The site on molybdopterin-guanine dinucleotide biosynthesis protein B from Syntrophomonadaceae posed a mixed chemical problem. Its strands offered backbone groups in need of hydrogen-bond partners, while its nonpolar side chains lay among acidic and basic ones, so a binder had to cover greasy surface without stranding charge.

Target sequence: MVPAISFVGHHNSGKTTLLVKVIRHLTLWNIRTAVIKHSQHGFDLPVEKDSERFYQAGSGLVYASSPKMSLRYRRERIERNLSDIYDEVKADADLVITEGYKTGPYPKIEVVRQATGDLLPDLPNLIGRVSDRQVNDGIPCFGFDQDLEIARFIVDRFRLL

Starting sequence of the 63-residue minibinder: MARPIVVILVTEDDGGNRVRGRLYRDDDGYRIELEAELANDEEELRALVAETFEFLEEVAEEL

The predicted pose of the binder on its target:
Amino acid sequence: MVPAISFVGHHNSGKTTLLVKVIRHLTLWNIRTAVIKHSQHGFDLPVEKDSERFYQAGSGLVYASSPKMSLRYRRERIERNLSDIYDEVKADADLVITEGYKTGPYPKIEVVRQATGDLLPDLPNLIGRVSDRQVNDGIPCFGFDQDLEIARFIVDRFRLL
Amino acid sequence: MARPIVVILVTEDDGGNRVRGRLYRDDDGYRIELEAELANDEEELRALVAETFEFLEEVAEEL
Repeated sequence: MVPAISFVGHHNSGKTTLLVKVIRHLTLWNIRTAVIKHSQHGFDLPVEKDSERFYQAGSGLVYASSPKMSLRYRRERIERNLSDIYDEVKADADLVITEGYKTGPYPKIEVVRQATGDLLPDLPNLIGRVSDRQVNDGIPCFGFDQDLEIARFIVDRFRLL
Repeated sequence: MARPIVVILVTEDDGGNRVRGRLYRDDDGYRIELEAELANDEEELRALVAETFEFLEEVAEEL
């Protein structure tokens, strides 16, 4: 059974930036991660022009590449729940990380900034918090600059090393 | 066969588009493979591809 952990919090709480830093630490320690993430709707990102010609209608299979990236497209309409997604990604991972899924079954680290709002109510299986303010409720709490300590906490909790 | 060091799956709500990314590392640098699954709007899928690529590129930046 590959352990799983969820980072949860309000939109724009800095979860993604924090996750990148935590994953770098885990990767340097040779811990492979699989990340399950909802899209951050509402942003307008430039698509690489050289790779925009990647679709082939009908089959759903399209192929594009660059020196450091390859991309293939497929058409598929399969609805999948979190359990099915976990099973899909766990084969290549020592740890599964979700961004979001606050009502899901995994142990949770809540990411909160004073500017983005209040603590999420009634989070099941809350084991840690990352915050720019002090929260004194007996849950381990880390600052946003403590990405190494957060990575270490995860390693110790799941015995990854 | 090479094994990825990071895998990410980025989804839209309610069975929408999905992108799976795999980051590989070797002695010469990194390589990213993306697989995009079109279910809905192709323009939204392009945004999802960009989001997924940027995530993995940021992870790789300081490895």

All structures and binding effects described here were computed, and none is an experimental observation. In the starting model, the binder's first strand paired with the target from Thr33 to Ser39, its third strand paired from Lys68 to Glu76, and its helix lay against target Val20 and Ile23. At each step, a script made swaps in the parent sequence, meaning the best binder up to that point.

## Step 1: I8N and E33H

I8N with E33H weakened predicted binding to the target. Binder Ile8 had packed against target Val35, whereas Asn8 made backbone hydrogen bonds to target Thr33 and Val35 and touched Ala34. These had been the partners of binder Val7, suggesting that the strand had slipped. Binder His33 gained a hydrogen bond to target Ser70, but the parent sequence was retained.

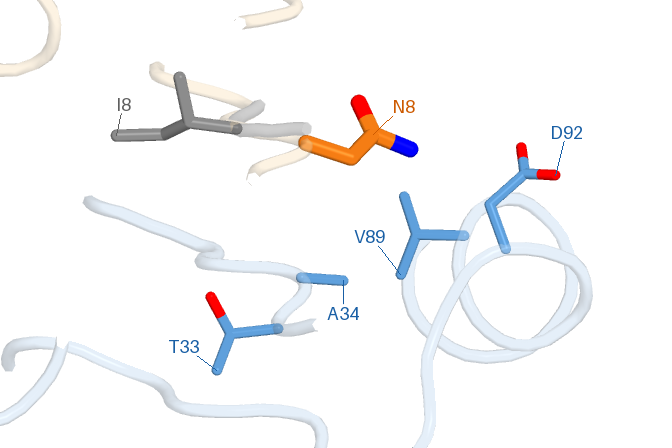
I8N near target Thr33, Ala34, Val89 and Asp92, with the old binder laid onto the new pose (old side chain gray, new orange, target residues blue). Throughout, dashed lines are the polar contacts of just the one model drawn; the text counts only contacts that most of the models share.

## Step 2: I5P and L9A

Judged against the parent sequence, the I5P/L9A variant's modelled hold was neither firmer nor looser. Proline lacks an amide hydrogen, and binder Pro5 lost the backbone pairing with target Thr33, along with packing on Thr27. Binder Ala9 gave up leucine's pairing with target Val35 and Lys37 and its contact with Ile85. The contacts did not explain why these losses were tolerated. Neither swap was kept.

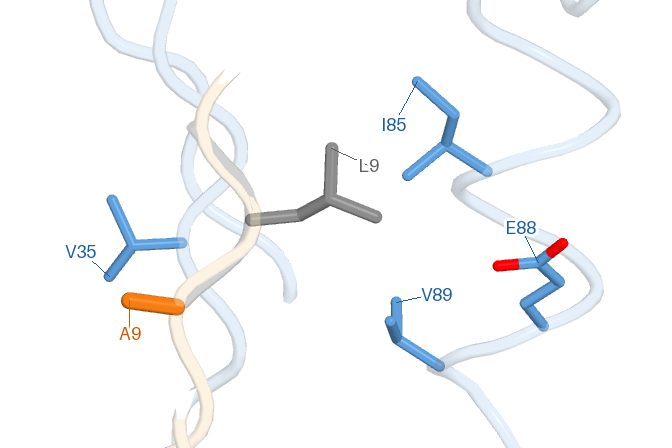
L9A beside target Val35, Ile85, Glu88 and Val89.

## Step 3: N40H and F53Q

In a word, the prediction for N40H with F53Q was neutral. Binder Asn40 had only grazed target Arg77, and histidine found no lasting partner. Binder Gln53 rested on target Met69 as phenylalanine had, suggesting that this contact did not require a ring. The parent sequence stood.

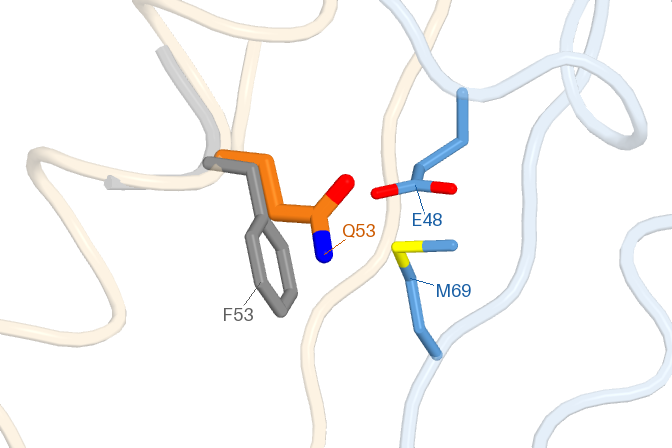
F53Q with target Glu48 and Met69.

## Step 4: L34V and F55M

According to the prediction, the L34V/F55M variant bound worse than the parent sequence, and it was dropped. The shorter binder Val34 kept its backbone pairing and touched target Leu71, but no longer reached Met69. Binder Met55 retained target Thr16 and Val20 while losing Ile23 and Val35. Thinner nonpolar packing was a plausible cause, although the salt bridge from binder Glu35 to target Arg74 also disappeared.

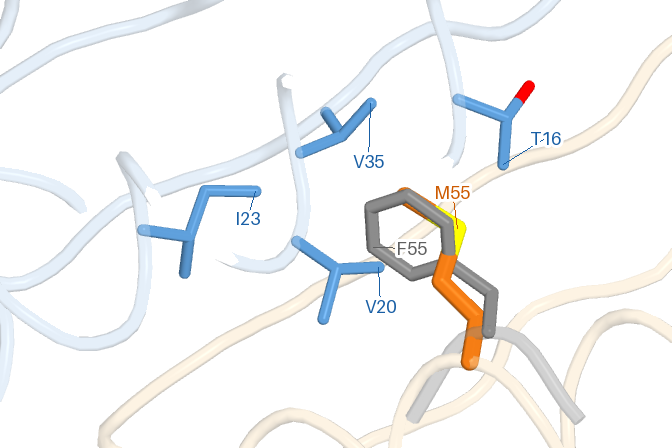
F55M among target Thr16, Val20, Ile23 and Val35.

## Step 5: D13S and L45R

All told, the D13S/L45R variant was predicted to bind more weakly. Binder Ser13 lost aspartate's hydrogen bond to target His38. Binder Arg45 still packed on target Tyr73, but brought positive charge to an arginine-rich strand, and binder Glu37 lost its salt bridge to target Arg80. Either swap could have been responsible, and both were discarded.

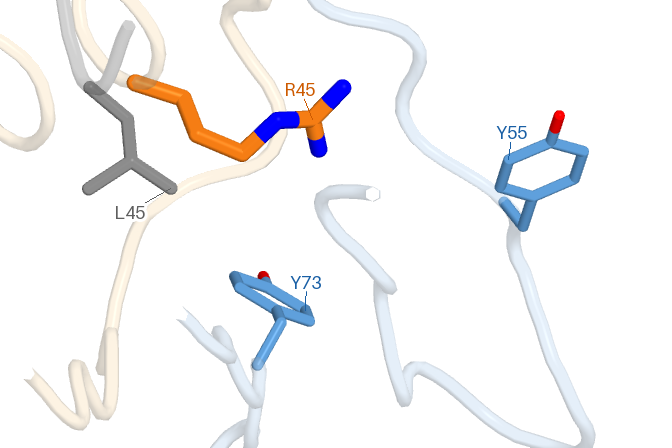
L45R beside target Tyr55 and Tyr73.

## Step 6: I8R and E12V

I8R with E12V strengthened predicted binding. Binder Arg8 exchanged isoleucine's contact with target Val35 for packing along Lys37 and a salt bridge to Glu99, which may have offset the like charge of that lysine. Binder Val12, like the glutamate before it, only brushed the target near His38. Elsewhere, binder Leu38 gained packing on target Arg75, and binder Glu42 formed a salt bridge with it. Although neither swap was tested alone, both were carried forward in the new parent sequence.

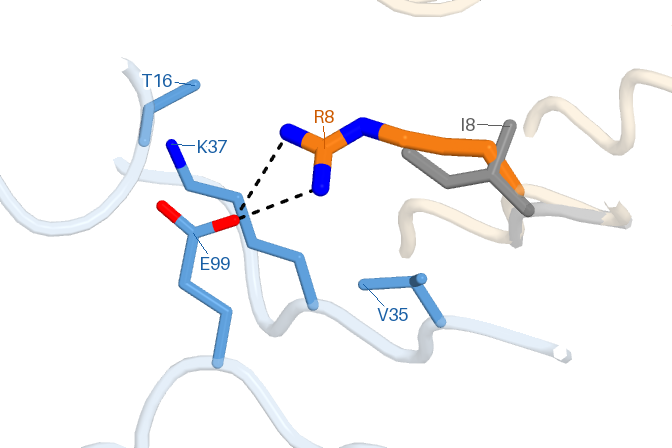
I8R with target Thr16, Val35, Lys37 and Glu99.

## Step 7: L38M and E51T

Relative to the parent sequence, the computed grip of the L38M/E51T variant was about the same. Binder Met38, also nonpolar, preserved the backbone pairing and the packing on target Arg75, though not on Tyr73. Binder Thr51 touched target Pro46, replacing a glutamate that had made little contact in this parent. Neither swap was adopted.

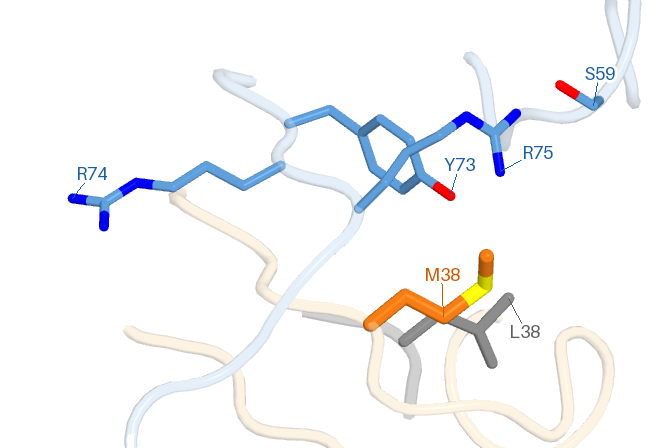
L38M near target Ser59, Tyr73, Arg74 and Arg75.

## Step 8: L9A and L38E

The computed verdict on L9A with L38E was far worse, and no reliable pose emerged. Binder Leu9 had packed on target Ile85, and binder Leu38 on target Tyr73 and Arg75. Since L9A had been tolerated in step 2, suspicion fell on the charge introduced at position 38, although the background and accompanying swap differed. The pair was discarded.

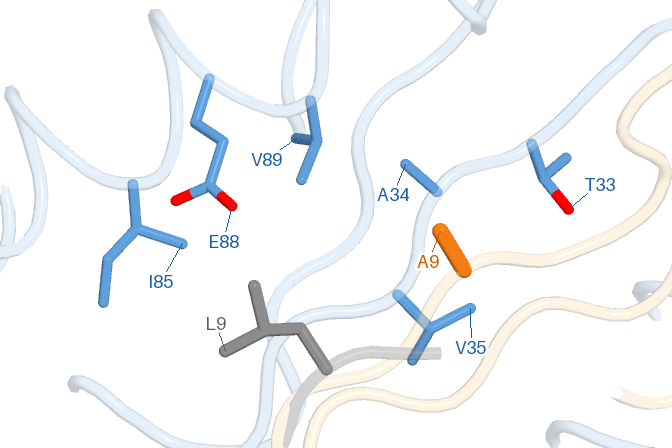
L9A laid onto the earlier design's pose, near target Val35, Ile85, Glu88 and Val89.

## Step 9: R18E and F53Y

The R18E/F53Y variant was predicted to bind no differently from the parent sequence, which was retained. Binder Arg18 had formed a salt bridge with target Glu88 while lying near Arg80. Glutamate reversed that arrangement, plausibly an even trade. Binder Tyr53 still packed on target Met69, and the pose shifted, rearranging contacts along the binder's first strand.

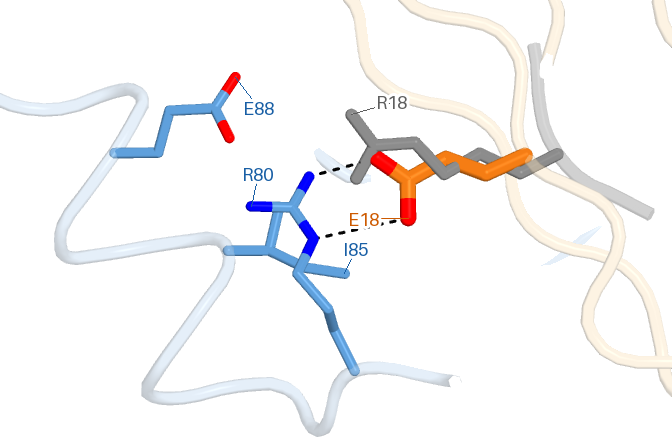
R18E with target Arg80, Ile85 and Glu88.

## Step 10: E44D and F53Y

All told, the E44D/F53Y variant was expected to bind far more weakly, and it could not be placed with confidence. Binder Glu44 had hydrogen-bonded to target His41, which the shorter aspartate might not have reached. Tyr53 had been tolerated alongside R18E, making E44D the likelier cause without proving it. Neither swap was kept.

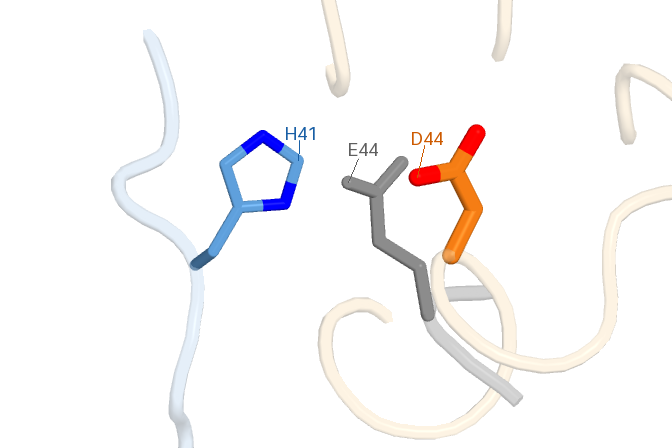
E44D laid onto the earlier design's pose, beside target His41.

## Step 11: V6N and L34A

V6N with L34A greatly weakened predicted binding and was rejected. Binder Asn6 lost valine's packing on target Ile23. Binder Ala34 kept its backbone bonds but touched neither target Met69 nor Leu71. The pose shifted, with binder Arg8 pairing to target Thr33 in place of binder Ile5 and Val7. Nonpolar side chains may therefore have helped hold the strands in register.

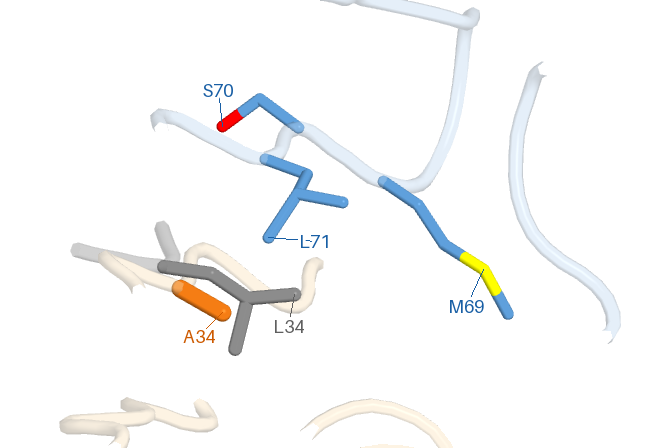
L34A beside target Met69, Ser70 and Leu71.

## Step 12: R20W and R46V

Judged against the parent sequence, the R20W/R46V variant's predicted hold was far looser, with no trustworthy pose. Tryptophan could not replace the salt bridge from binder Arg20 to target Glu88. Binder Arg46 had packed on target Phe54, and valine is both shorter and less suited to a helix. These effects were not separated, and the parent stood.

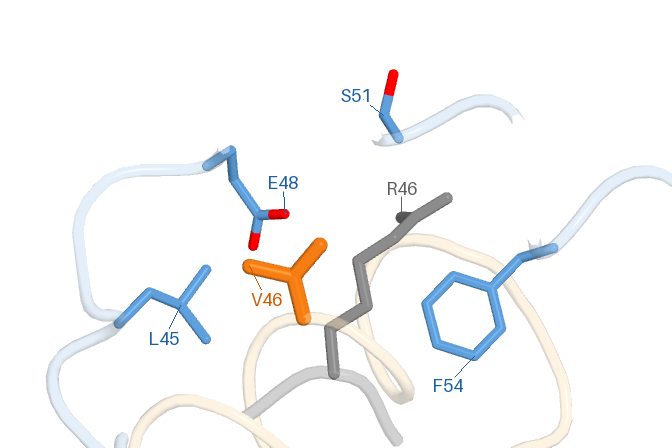
R46V laid onto the earlier design's pose, near target Leu45, Glu48, Ser51 and Phe54.

## Step 13: L9R and L34S

In brief, the prediction for L9R with L34S was much worse, and the binder's placement was uncertain. Binder Leu9 had packed on target Ile85, and binder Leu34 on target Met69 and Leu71. Charged or polar replacements presumably suited these greasy partners poorly, and neither was retained.

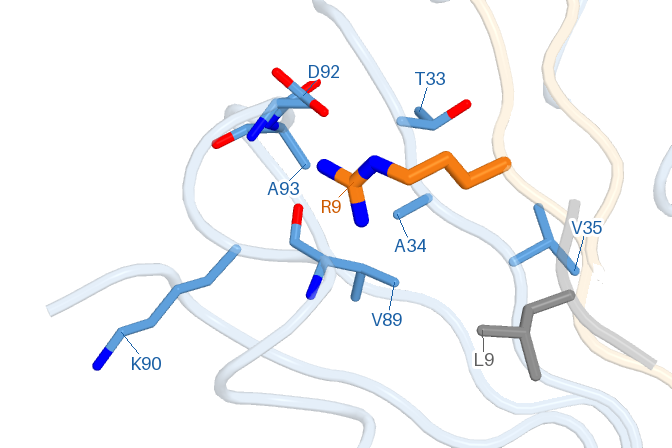
L9R laid onto the earlier design's pose, near target Thr33, Val35, Val89 and Asp92.

## Step 14: E33Y and E35K

According to the prediction, the E33Y/E35K variant bound far worse than the parent sequence and had no dependable pose. Binder Glu33 had scarcely touched target Ser70, but binder Glu35 had formed a salt bridge with target Arg74. Lysine would have turned that attraction into repulsion, a possible contribution to the loss. Both swaps were dropped.

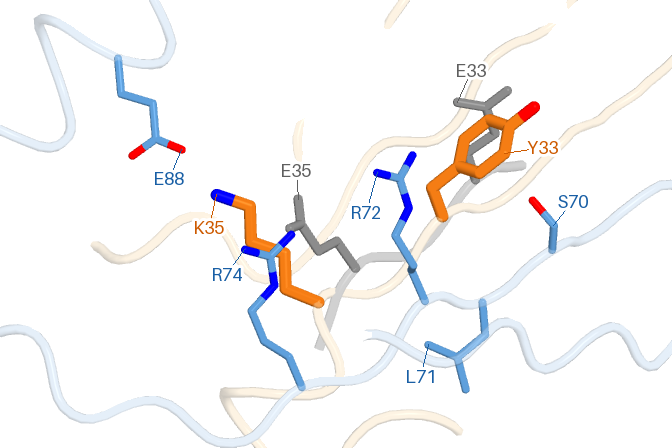
E33Y and E35K laid onto the earlier design's pose, near target Ser70, Arg72 and Arg74.

## Step 15: E37S and R46E

Overall, the E37S/R46E variant was predicted to bind more strongly and became the parent sequence. Binder Ser37 gave up a salt bridge to target Arg80 but packed on Glu76 and Ile78. Binder Glu46 touched target Tyr55, where arginine had touched Phe54, and binder Asp13 regained its hydrogen bond to target His38. Removing an acid near target Glu76 may have helped, though credit belonged to the pair.

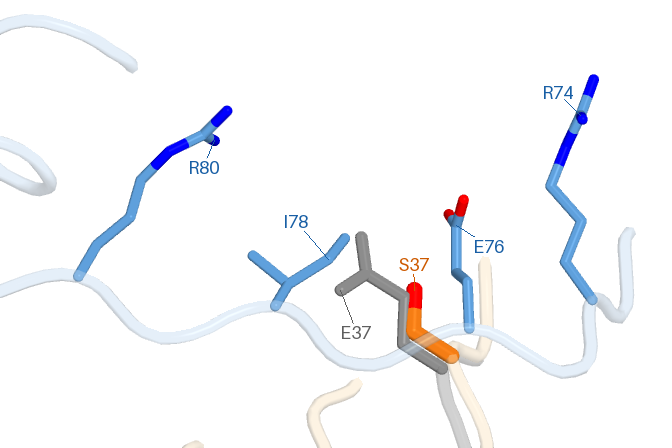
E37S with target Arg74, Glu76, Ile78 and Arg80.

## Step 16: D13A and E35D

D13A with E35D sharply weakened predicted binding, leaving no credible pose. Alanine could not reproduce the hydrogen bond from binder Asp13 to target His38, a loss that echoed step 5. Binder Glu35 had only skimmed target Arg72 in this parent, but aspartate is a poorer strand former and could also have contributed. The pair was rejected.

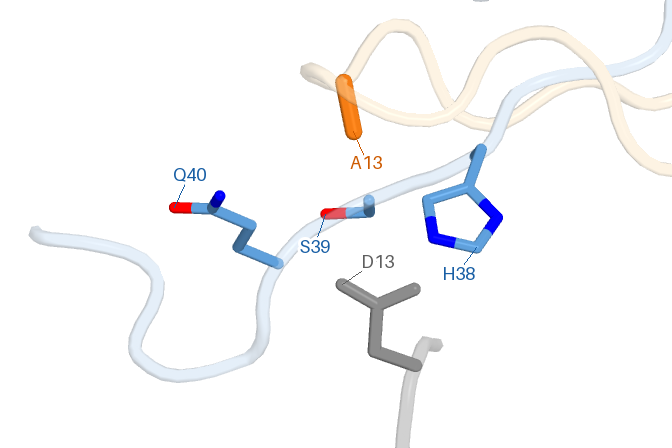
D13A laid onto the earlier design's pose, beside target His38, Ser39 and Gln40.

## Step 17: V12A and E35L

Compared with the parent sequence, the V12A/E35L variant's modelled hold was far looser, and its pose was unresolved. Binder Val12 had only brushed target Ser39, Gln40 and His41, and binder Glu35 had made similarly slight contact, so the contacts did not explain the result. Neither swap was kept.

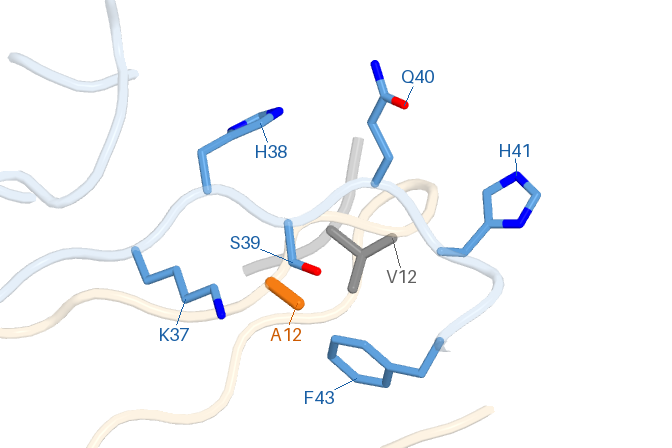
V12A laid onto the earlier design's pose, near target His38, Ser39, Gln40 and His41.

## What the predictions favored

The best design came from step 15 and carried I8R, E12V, E37S and R46E. Its interface was modelled with confidence, and it was predicted to bind better than the starting design.

Final sequence: MARPIVVRLVTVDDGGNRVRGRLYRDDDGYRIELEASLANDEEELEALVAETFEFLEEVAEEL

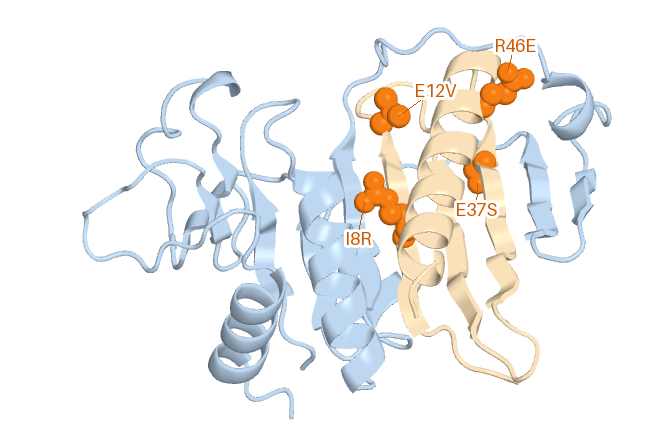
The final complex, with the target pale blue, the binder pale orange and side chains differing from the start as orange spheres.

Because swaps came in pairs, preferences at single positions remained inferences. The predictions favored backbone pairing along both target strands, supported by nonpolar binder side chains: Val6 on target Ile23, Leu34 on target Met69 and Leu71, leucine or methionine at 38 on target Arg75, and Phe55 across target Val20, Ile23 and Val35. Favored polar contacts joined binder Arg8 to target Glu99, binder Asp13 to target His38, and binder Arg20 to target Glu88, with binder Glu44 near target His41. A small Ser37 and an acidic Glu46 were favored together, while positions 18 and 53 appeared more permissive.

The predictions argued against shrinking Leu34 or Phe55, making positions 6 or 34 polar, and placing charge at 9, 38 or 45. They also favored keeping binder Glu35, since every variant that replaced it fared far worse, even when its direct contact with the target was slight.